# Side-chain replacements in a minibinder against a DUF2000 protein

The surface this binder covers combines strand residues, the end of a helix and the loop that finishes the target chain, with a nonpolar patch flanked by positive charges. The target is a DUF2000 domain-containing protein from the Microgenomates group, possibly just one domain of it. Every structure and binding effect described here is predicted by computation, not measured.

Target sequence: MNKSAIIINPDLPLGLLANSVACIASGLFTNGDNLVGDEIFGKNITFIPITKIPILILKPGKNTLTELCIKAQKLNLKYMAFTHEAQSTTQYEEYAKRVTGKDVNSVNLVGLGVVGEAKIVNSLVGNLAMLR

Starting binder, 80 residues: SLDDDDSEETNRRREEVYDEAQELIWEANVRLALAKTEEEESAIAREYAAEIEQLYRDNGFPVDPEAQEFLNFLSDLASQ

Predicted structure:
């Protein structure tokens, strides 16, 4: 079935790491209707949907985030590449100027989210350890 | 040749074992992410290290290098 993982630079300060994971998940599941559940109604609260599948937060192993991103592209996985350029700007237009036309080796990746068929995701991340 | 058929079957079994090891690694990561204490982490680490090692032993293959890297991670968790 489907698996989802976010590979993140483990050396980020806690706040930046948490924000990066949130940004990656937000981008990764945009228009992900089949992988996002339905609203749930409590007695006096409505729970907005979350993903139907777990999102593992993993460390990179021997491969760099750039190498993992290139592999994800070759595997035709849906991916979300999160960059220092995105993280260091407050205006979307400025972020866009910094990354438009750039080669994957020319940006500074902070994290990478992937979602797809379980065996294909495993071929990318199947030996990586969880962020601890 | 009969030798060719045996080699293809052995390669198929090796790939199946590696795929199953990756599923155990995934399960271990999920369980570890939910652990609330070092005692729980150590117990999960010992459980999955044993299961991964047994998987390779039952099938007569050496542990794959990638799986061995994960076993090293589990060993560190089990020993804290």
């Amino acid at each position: 079935m489907n698996k989802s993982a976010i590979i993140i630079n483990p050396d980020l300060p806690l706040g930046l790491l948490a924000n990066s994971v949130a940004c990656i998940a937000s981008g990764l599941f945009t228009n992900g209707d089949n992988l996002v559940g339905d609203e749930i109604f409590g007695k006096n609260i409505t729970f907005i949907p979350i993903t139907k599948i777990p999102i593992l937060i993993l460390k990179p192993g021997k491969n760099t985030l750039t190498e993992l991103c290139i592999k994800a592209q070759k595997l035709n996985l849906k991916y979300m590449a999160f960059t220092h350029e995105a993280q260091s700007t407050t205006q979307y237009e400025e972020y866009a100027k910094r990354v438009t036309g750039k080669d994957v080796n020319s940006v500074n990746l902070v994290g990478l989210g992937v979602v797809g068929e379980a065996k294909i995701v495993n071929s990318l991340v199947g030996n990586l350890a969880m962020l601890r | 040749s009969l030798d060719d058929d045996d080699s293809e079957e052995t390669n198929r079994r090796r790939e199946e074992v590696y795929d199953e090891a990756q599923e155990l690694i995934w399960e271990a990561n999920v369980r570890l992410a939910l652990a609330k204490t070092e005692e729980e982490e150590s117990a999960i680490a010992r459980e999955y290290a044993a299961e991964i090692e047994q998987l390779y032993r039952d099938n007569g293959f050496p542990v794959d290098p990638e799986a061995q890297e994960f076993l090293n991670f589990l060993s560190d968790l089990a020993s804290q």

The binder's first helix lies across target K3, A5, L56 and N122 and reaches the loop from G126 to R132. Its third helix also meets that loop, and its second supplies a salt bridge to target R132. Each variant is made from, and compared with, the best design so far.

## A to W at position 33

What happens when this small first-helix residue becomes a large aromatic one?

Prediction: Computed binding stays about the same. Alanine only grazes target M130, while tryptophan rests against P54, L56 and M130. There seems to be room here, but the added nonpolar contact brings no clear benefit, and alanine stays.

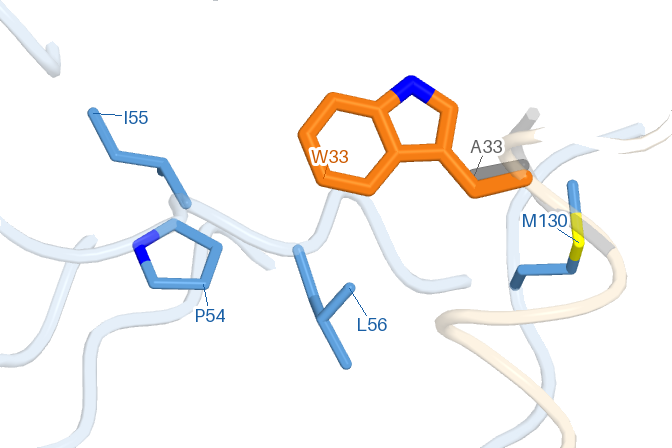
A to W at position 33 beside target P54, I55, L56 and M130, with the old side chain gray, the new one orange and target residues blue. In every panel, a dashed line is a polar contact in that particular model; the discussion ignores those that don't recur across predictions.

## L to G at position 32

What follows from removing the neighboring side chain?

Prediction: Computed binding goes down sharply. Leucine lies against target M130, whereas the glycine variant has no reliably placed complex. Losing that nonpolar contact may be responsible, as may glycine's tendency to loosen a helix.

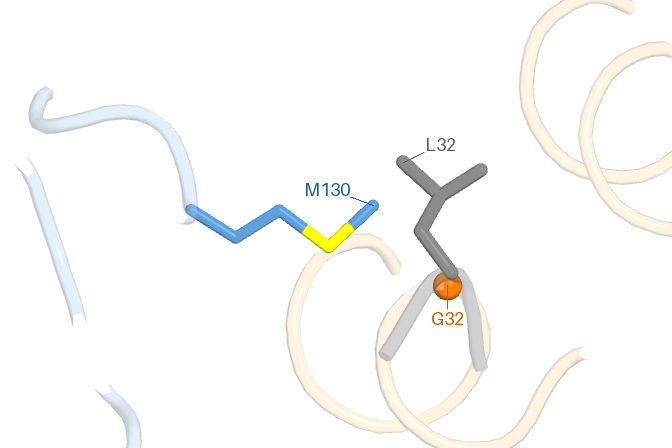
L to G at position 32, with target M130.

## E to Y at position 41 and F to Y at position 70

How does the binder fare with new tyrosines in its second and third helices?

Prediction: There is little change in computed binding. Position 41 trades its salt bridge with target R132 for packing against it, and binder Q80 loses its hydrogen bond to that arginine. The ring at 70 keeps target A129 and adds L128. Gains and losses may cancel, and neither replacement is kept.

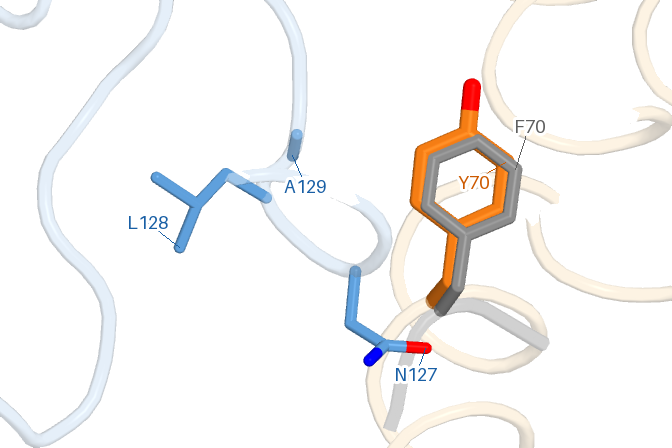
F to Y at position 70, with target N127, L128 and A129.

## E to F at position 23

What does an aromatic ring do in place of this first-helix acid?

Prediction: A large drop in computed binding follows. Glutamate forms a salt bridge with target K3 and a hydrogen bond with N122. Phenylalanine can make neither, which may explain why the binder's placement becomes uncertain.

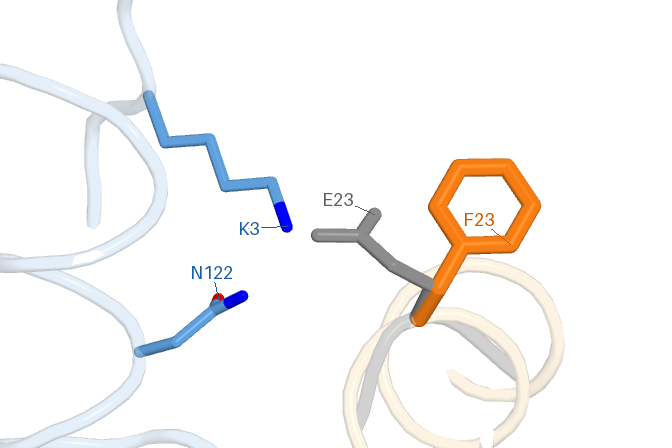
E to F at position 23, laid onto the earlier design's pose, with target K3 and N122.

## E to Y at position 23

What if that ring carries a hydroxyl?

Prediction: Computed binding again goes far down, with no dependable pose. Tyrosine can form hydrogen bonds, but it is bulky and lacks the negative charge that pairs glutamate with target K3.

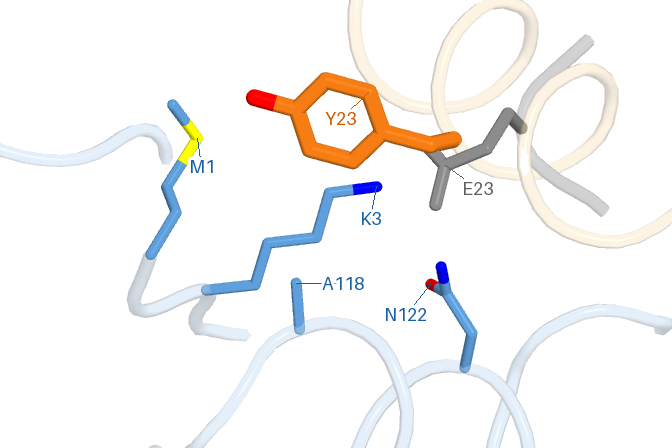
E to Y at position 23, with target M1, K3, A118 and N122.

## E to L at position 23

How does a side chain closer to glutamate's size compare?

Prediction: Leucine also sends computed binding steeply down and leaves the pose unresolved. Ring bulk therefore seems an insufficient explanation, since all these replacements remove the acid that serves target K3 and N122. E23 stays.

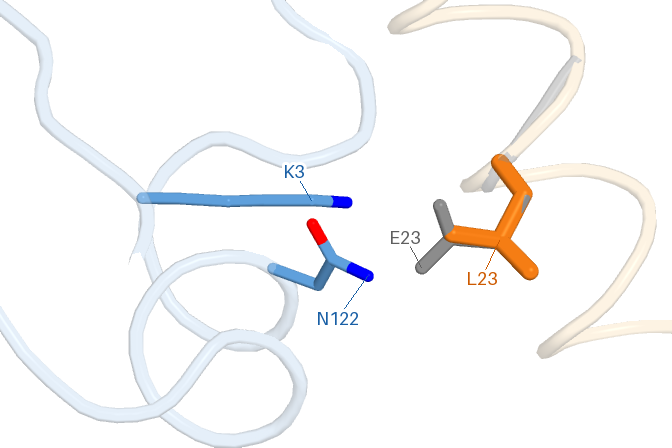
E to L at position 23, laid onto the earlier design's pose, with target K3 and N122.

## E to Q at position 41

What is the effect of neutralizing the second-helix glutamate?

Prediction: Computed binding holds roughly steady. The salt bridge with target R132 dwindles to a glancing contact. Unlike the charge at binder position 23, this one appears dispensable, though the design keeps it.

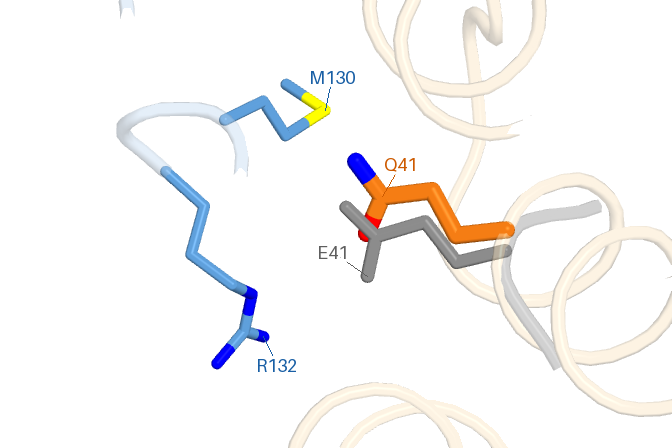
E to Q at position 41, with target M130 and R132.

## F to L at position 73

How does leucine perform in place of this third-helix ring?

Prediction: Computed binding goes down. Phenylalanine covers target A129 and M130, while the leucine variant cannot be positioned with confidence. A smaller, branched side chain may cover this stretch of loop less well.

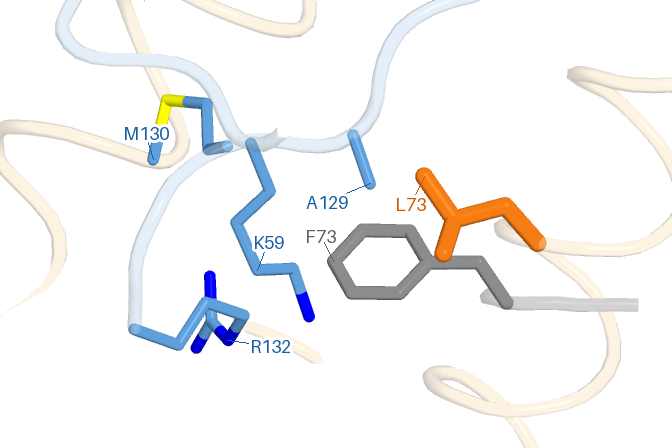
F to L at position 73, with target K59, A129, M130 and R132.

## L to I at position 77

What comes of moving a side-chain branch near the end of the third helix?

Prediction: Computed binding goes up, making this the best design so far. Both residues lean on target R132, so the contacts do not explain the gain. Isoleucine's shape may fit the arginine's hydrocarbon stem more closely. I77 is carried forward.

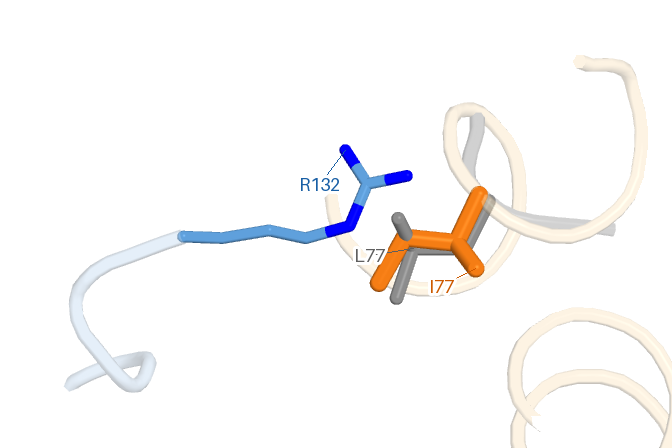
L to I at position 77, with target R132.

## E to W at position 69 and F to I at position 73

What happens when the third helix gains a ring at one site and gives one up at another?

Prediction: The pair takes computed binding down a long way. Before, E69 touches target K62, and F73 spans target A129, M130 and now R132. Afterward no trustworthy pose emerges. Losing the ring at 73 is a plausible cause, but the tryptophan may contribute too.

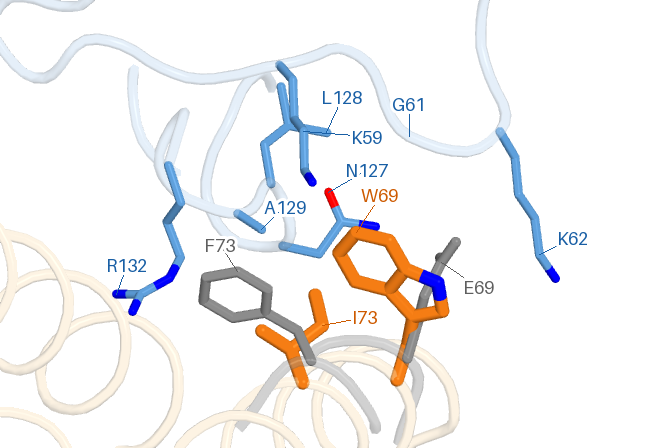
E to W at position 69 and F to I at position 73, with target K62, A129, R132 and nearby residues.

## F to Y at position 70 and I to L at position 77

How does tyrosine at 70 combine with the original leucine at 77?

Prediction: Down goes computed binding. Tyrosine again adds target L128 to A129, and leucine still meets R132, but binder N29 loses its packing with target A129. Undoing the earlier gain at 77 could account for the decline, so the tyrosine's share is unclear. F70 and I77 remain.

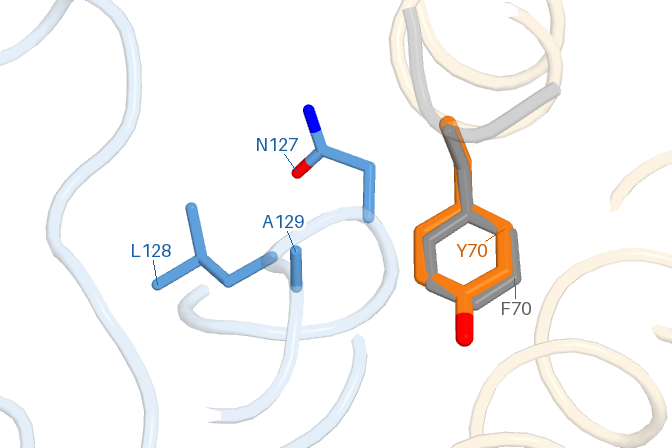
F to Y at position 70, with target N127, L128 and A129.

## F to A at position 73

What results from trimming this side chain to a methyl group?

Prediction: Computed binding goes down heavily, and the arrangement of the complex is uncertain. Alanine is too short to span target A129, M130 and R132 as phenylalanine does. This single replacement supports the inference that the broad ring matters.

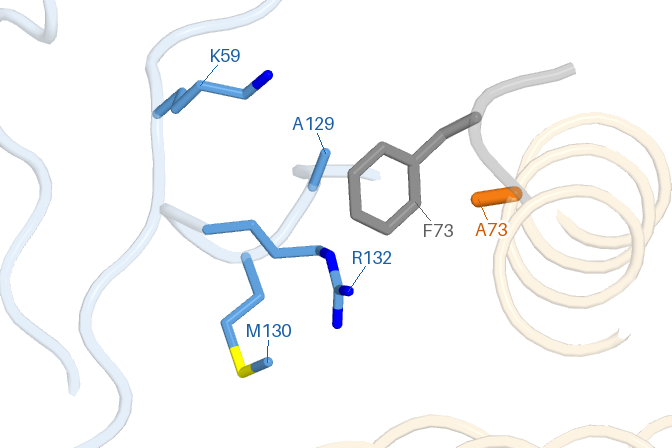
F to A at position 73, with target K59, A129, M130 and R132.

## Q to K at position 22

What does lysine do where the first helix meets the end of a target helix?

Prediction: Computed binding goes up. Glutamine hydrogen-bonds to the backbone of target N122 and rests on N122 and G126. Lysine gives up that bond but extends the packing to N127, while binder Y18 loses a hydrogen bond to target N127. The longer reach may outweigh both losses, and K22 joins the best design so far.

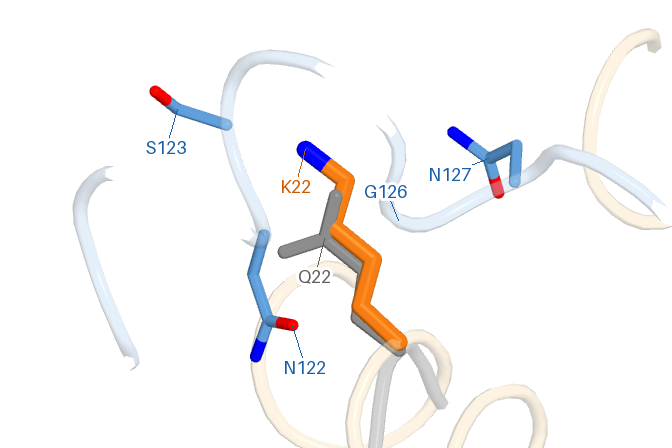
Q to K at position 22, with target N122, S123, G126 and N127.

## A to T at position 67

What does a hydroxyl at this third-helix site change?

Prediction: Computed binding is essentially level. Threonine hydrogen-bonds to target N127, which alanine only brushes. The new bond may merely replace one with water, and alanine is retained.

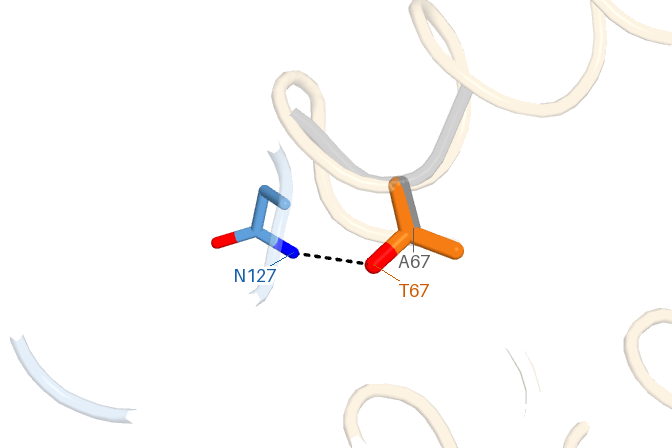
A to T at position 67, with target N127.

## N to Q at position 29

What happens when this first-helix amide grows by one carbon?

Prediction: The result is a steep fall in computed binding. Both amides hydrogen-bond to the backbone of target L128 and M130 and sit against L56, A129 and M130. Elsewhere, binder I25 loses touch with target N127. The contacts hardly explain so large an effect, though the extra length might push the helix out of its fit.

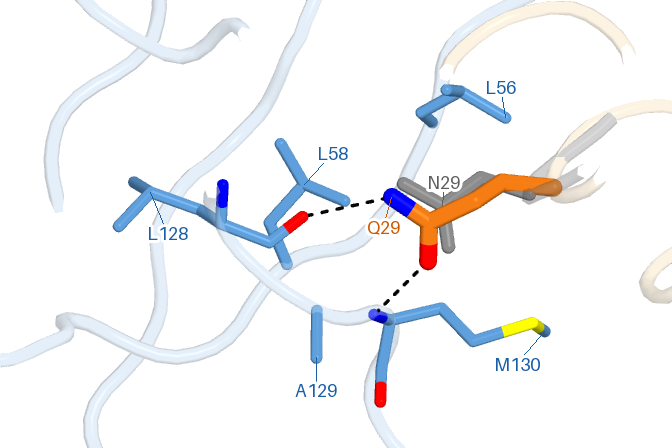
N to Q at position 29, with target L56, L58, L128, A129 and M130.

## V to L at position 30 and A to Q at position 33

How do two longer first-helix side chains fare together?

Prediction: Together they take computed binding up. Position 30 shifts from target L56 to P54. Position 33 leaves target M130, settles against L56 and hydrogen-bonds to the backbone of I55 and I57, while binder W26 gains target V121. An amide suits exposed backbone because it can both donate and accept hydrogen bonds, but neither replacement is tested alone. Both enter the best design so far.

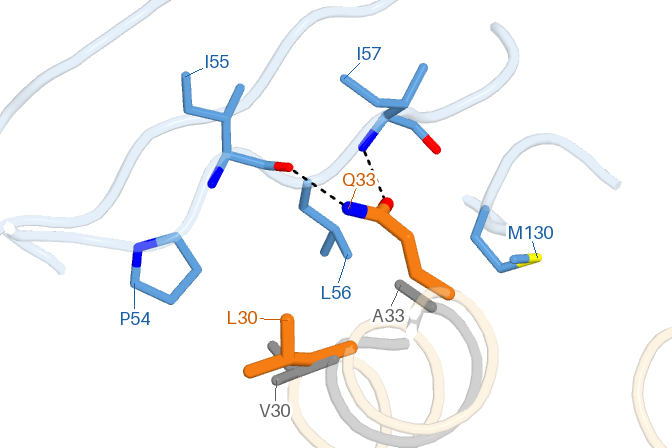
V to L at position 30 and A to Q at position 33, with target P54, I55, L56, I57 and M130.

## E to R at position 23 and F to V at position 73

What follows from pairing a charge reversal with a smaller nonpolar residue?

Prediction: Computed binding goes sharply down. Arginine loses glutamate's bonds to target K3 and N122 and finds no lasting partner, perhaps repelled by the lysine. Valine keeps target A129 but loses M130 and R132. Binder W26, N29 and L30 gain target V125, L58 and L56, respectively, without making up the loss. Either replacement could be responsible, and neither is kept.

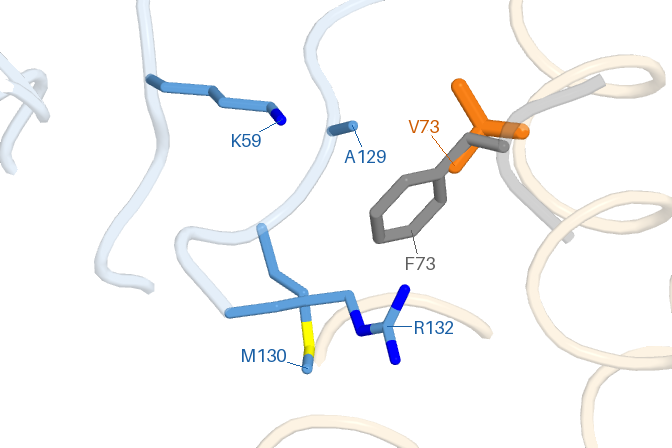
F to V at position 73, with target K59, A129, M130 and R132.

## D to E at position 76

What is the effect of lengthening this third-helix acid?

Prediction: Computed binding scarcely moves. Neither acid makes steady contact with the target. Binder L30 picks up target L56 without evident benefit, and aspartate stays.

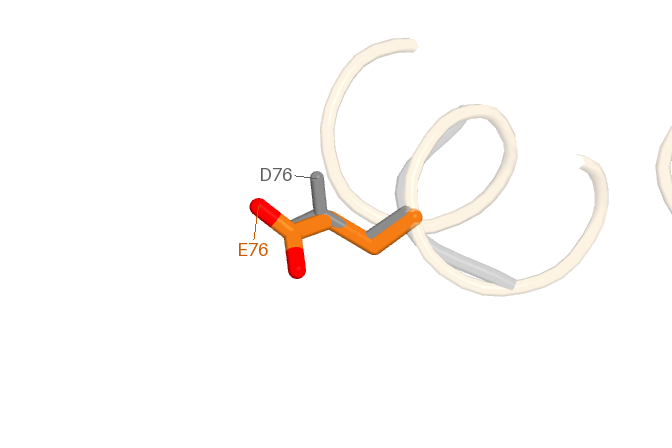
D to E at position 76, with no target residue close enough to be drawn.

## K to R at position 36

What does exchanging positive residues in the loop after the first helix do?

Prediction: Computed binding remains much as it was. Neither side chain engages the target consistently, which probably explains the indifference. Lysine is retained.

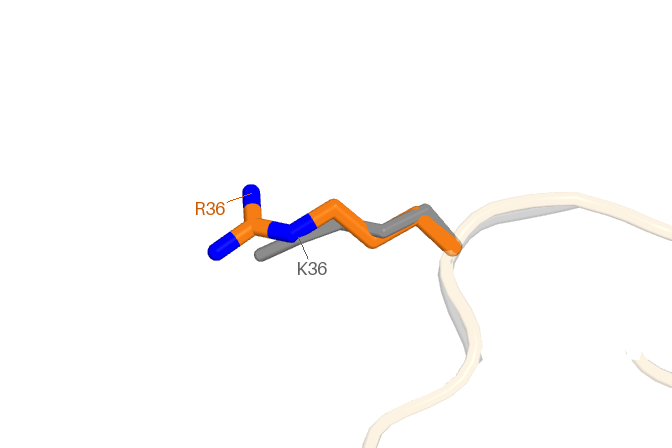
K to R at position 36, with no target residue close enough to be drawn.

## The final design

The overall best design carries K22, L30, Q33 and I77. Its computed binding is far above that of the starting binder, and its interface is confidently predicted.

Final sequence: SLDDDDSEETNRRREEVYDEAKELIWEANLRLQLAKTEEEESAIAREYAAEIEQLYRDNGFPVDPEAQEFLNFLSDIASQ

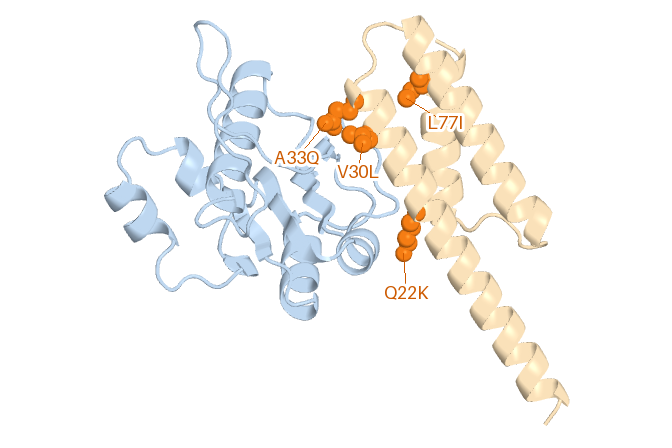
The whole final complex, with the target pale blue, the binder pale orange and side chains that differ from the start as orange spheres.

## What this target wants from a binder

On the binder's first helix, the predictions favor glutamate at 23 for target K3 and N122, a short asparagine at 29 for the backbone of target L128 and M130, and leucine at 32 against target M130. Lysine is preferred to glutamine at 22, and leucine at 30 with glutamine at 33 is favored as a pair. Binder W26 covers target K3, A5, L56 and V121, though no variant tests it.

On the third helix, they favor a broad phenylalanine ring at 73 across target A129, M130 and R132, with isoleucine at 77 beside the arginine. Binder positions 36, 41, 67 and 76 appear tolerant of the replacements tried.

The predictions argue against removing the acid at 23, lengthening the amide at 29, placing glycine at 32 or shrinking the side chain at 73. Extra contacts alone do not reliably raise computed binding on this surface, where side-chain shape, length and charge appear to count for more.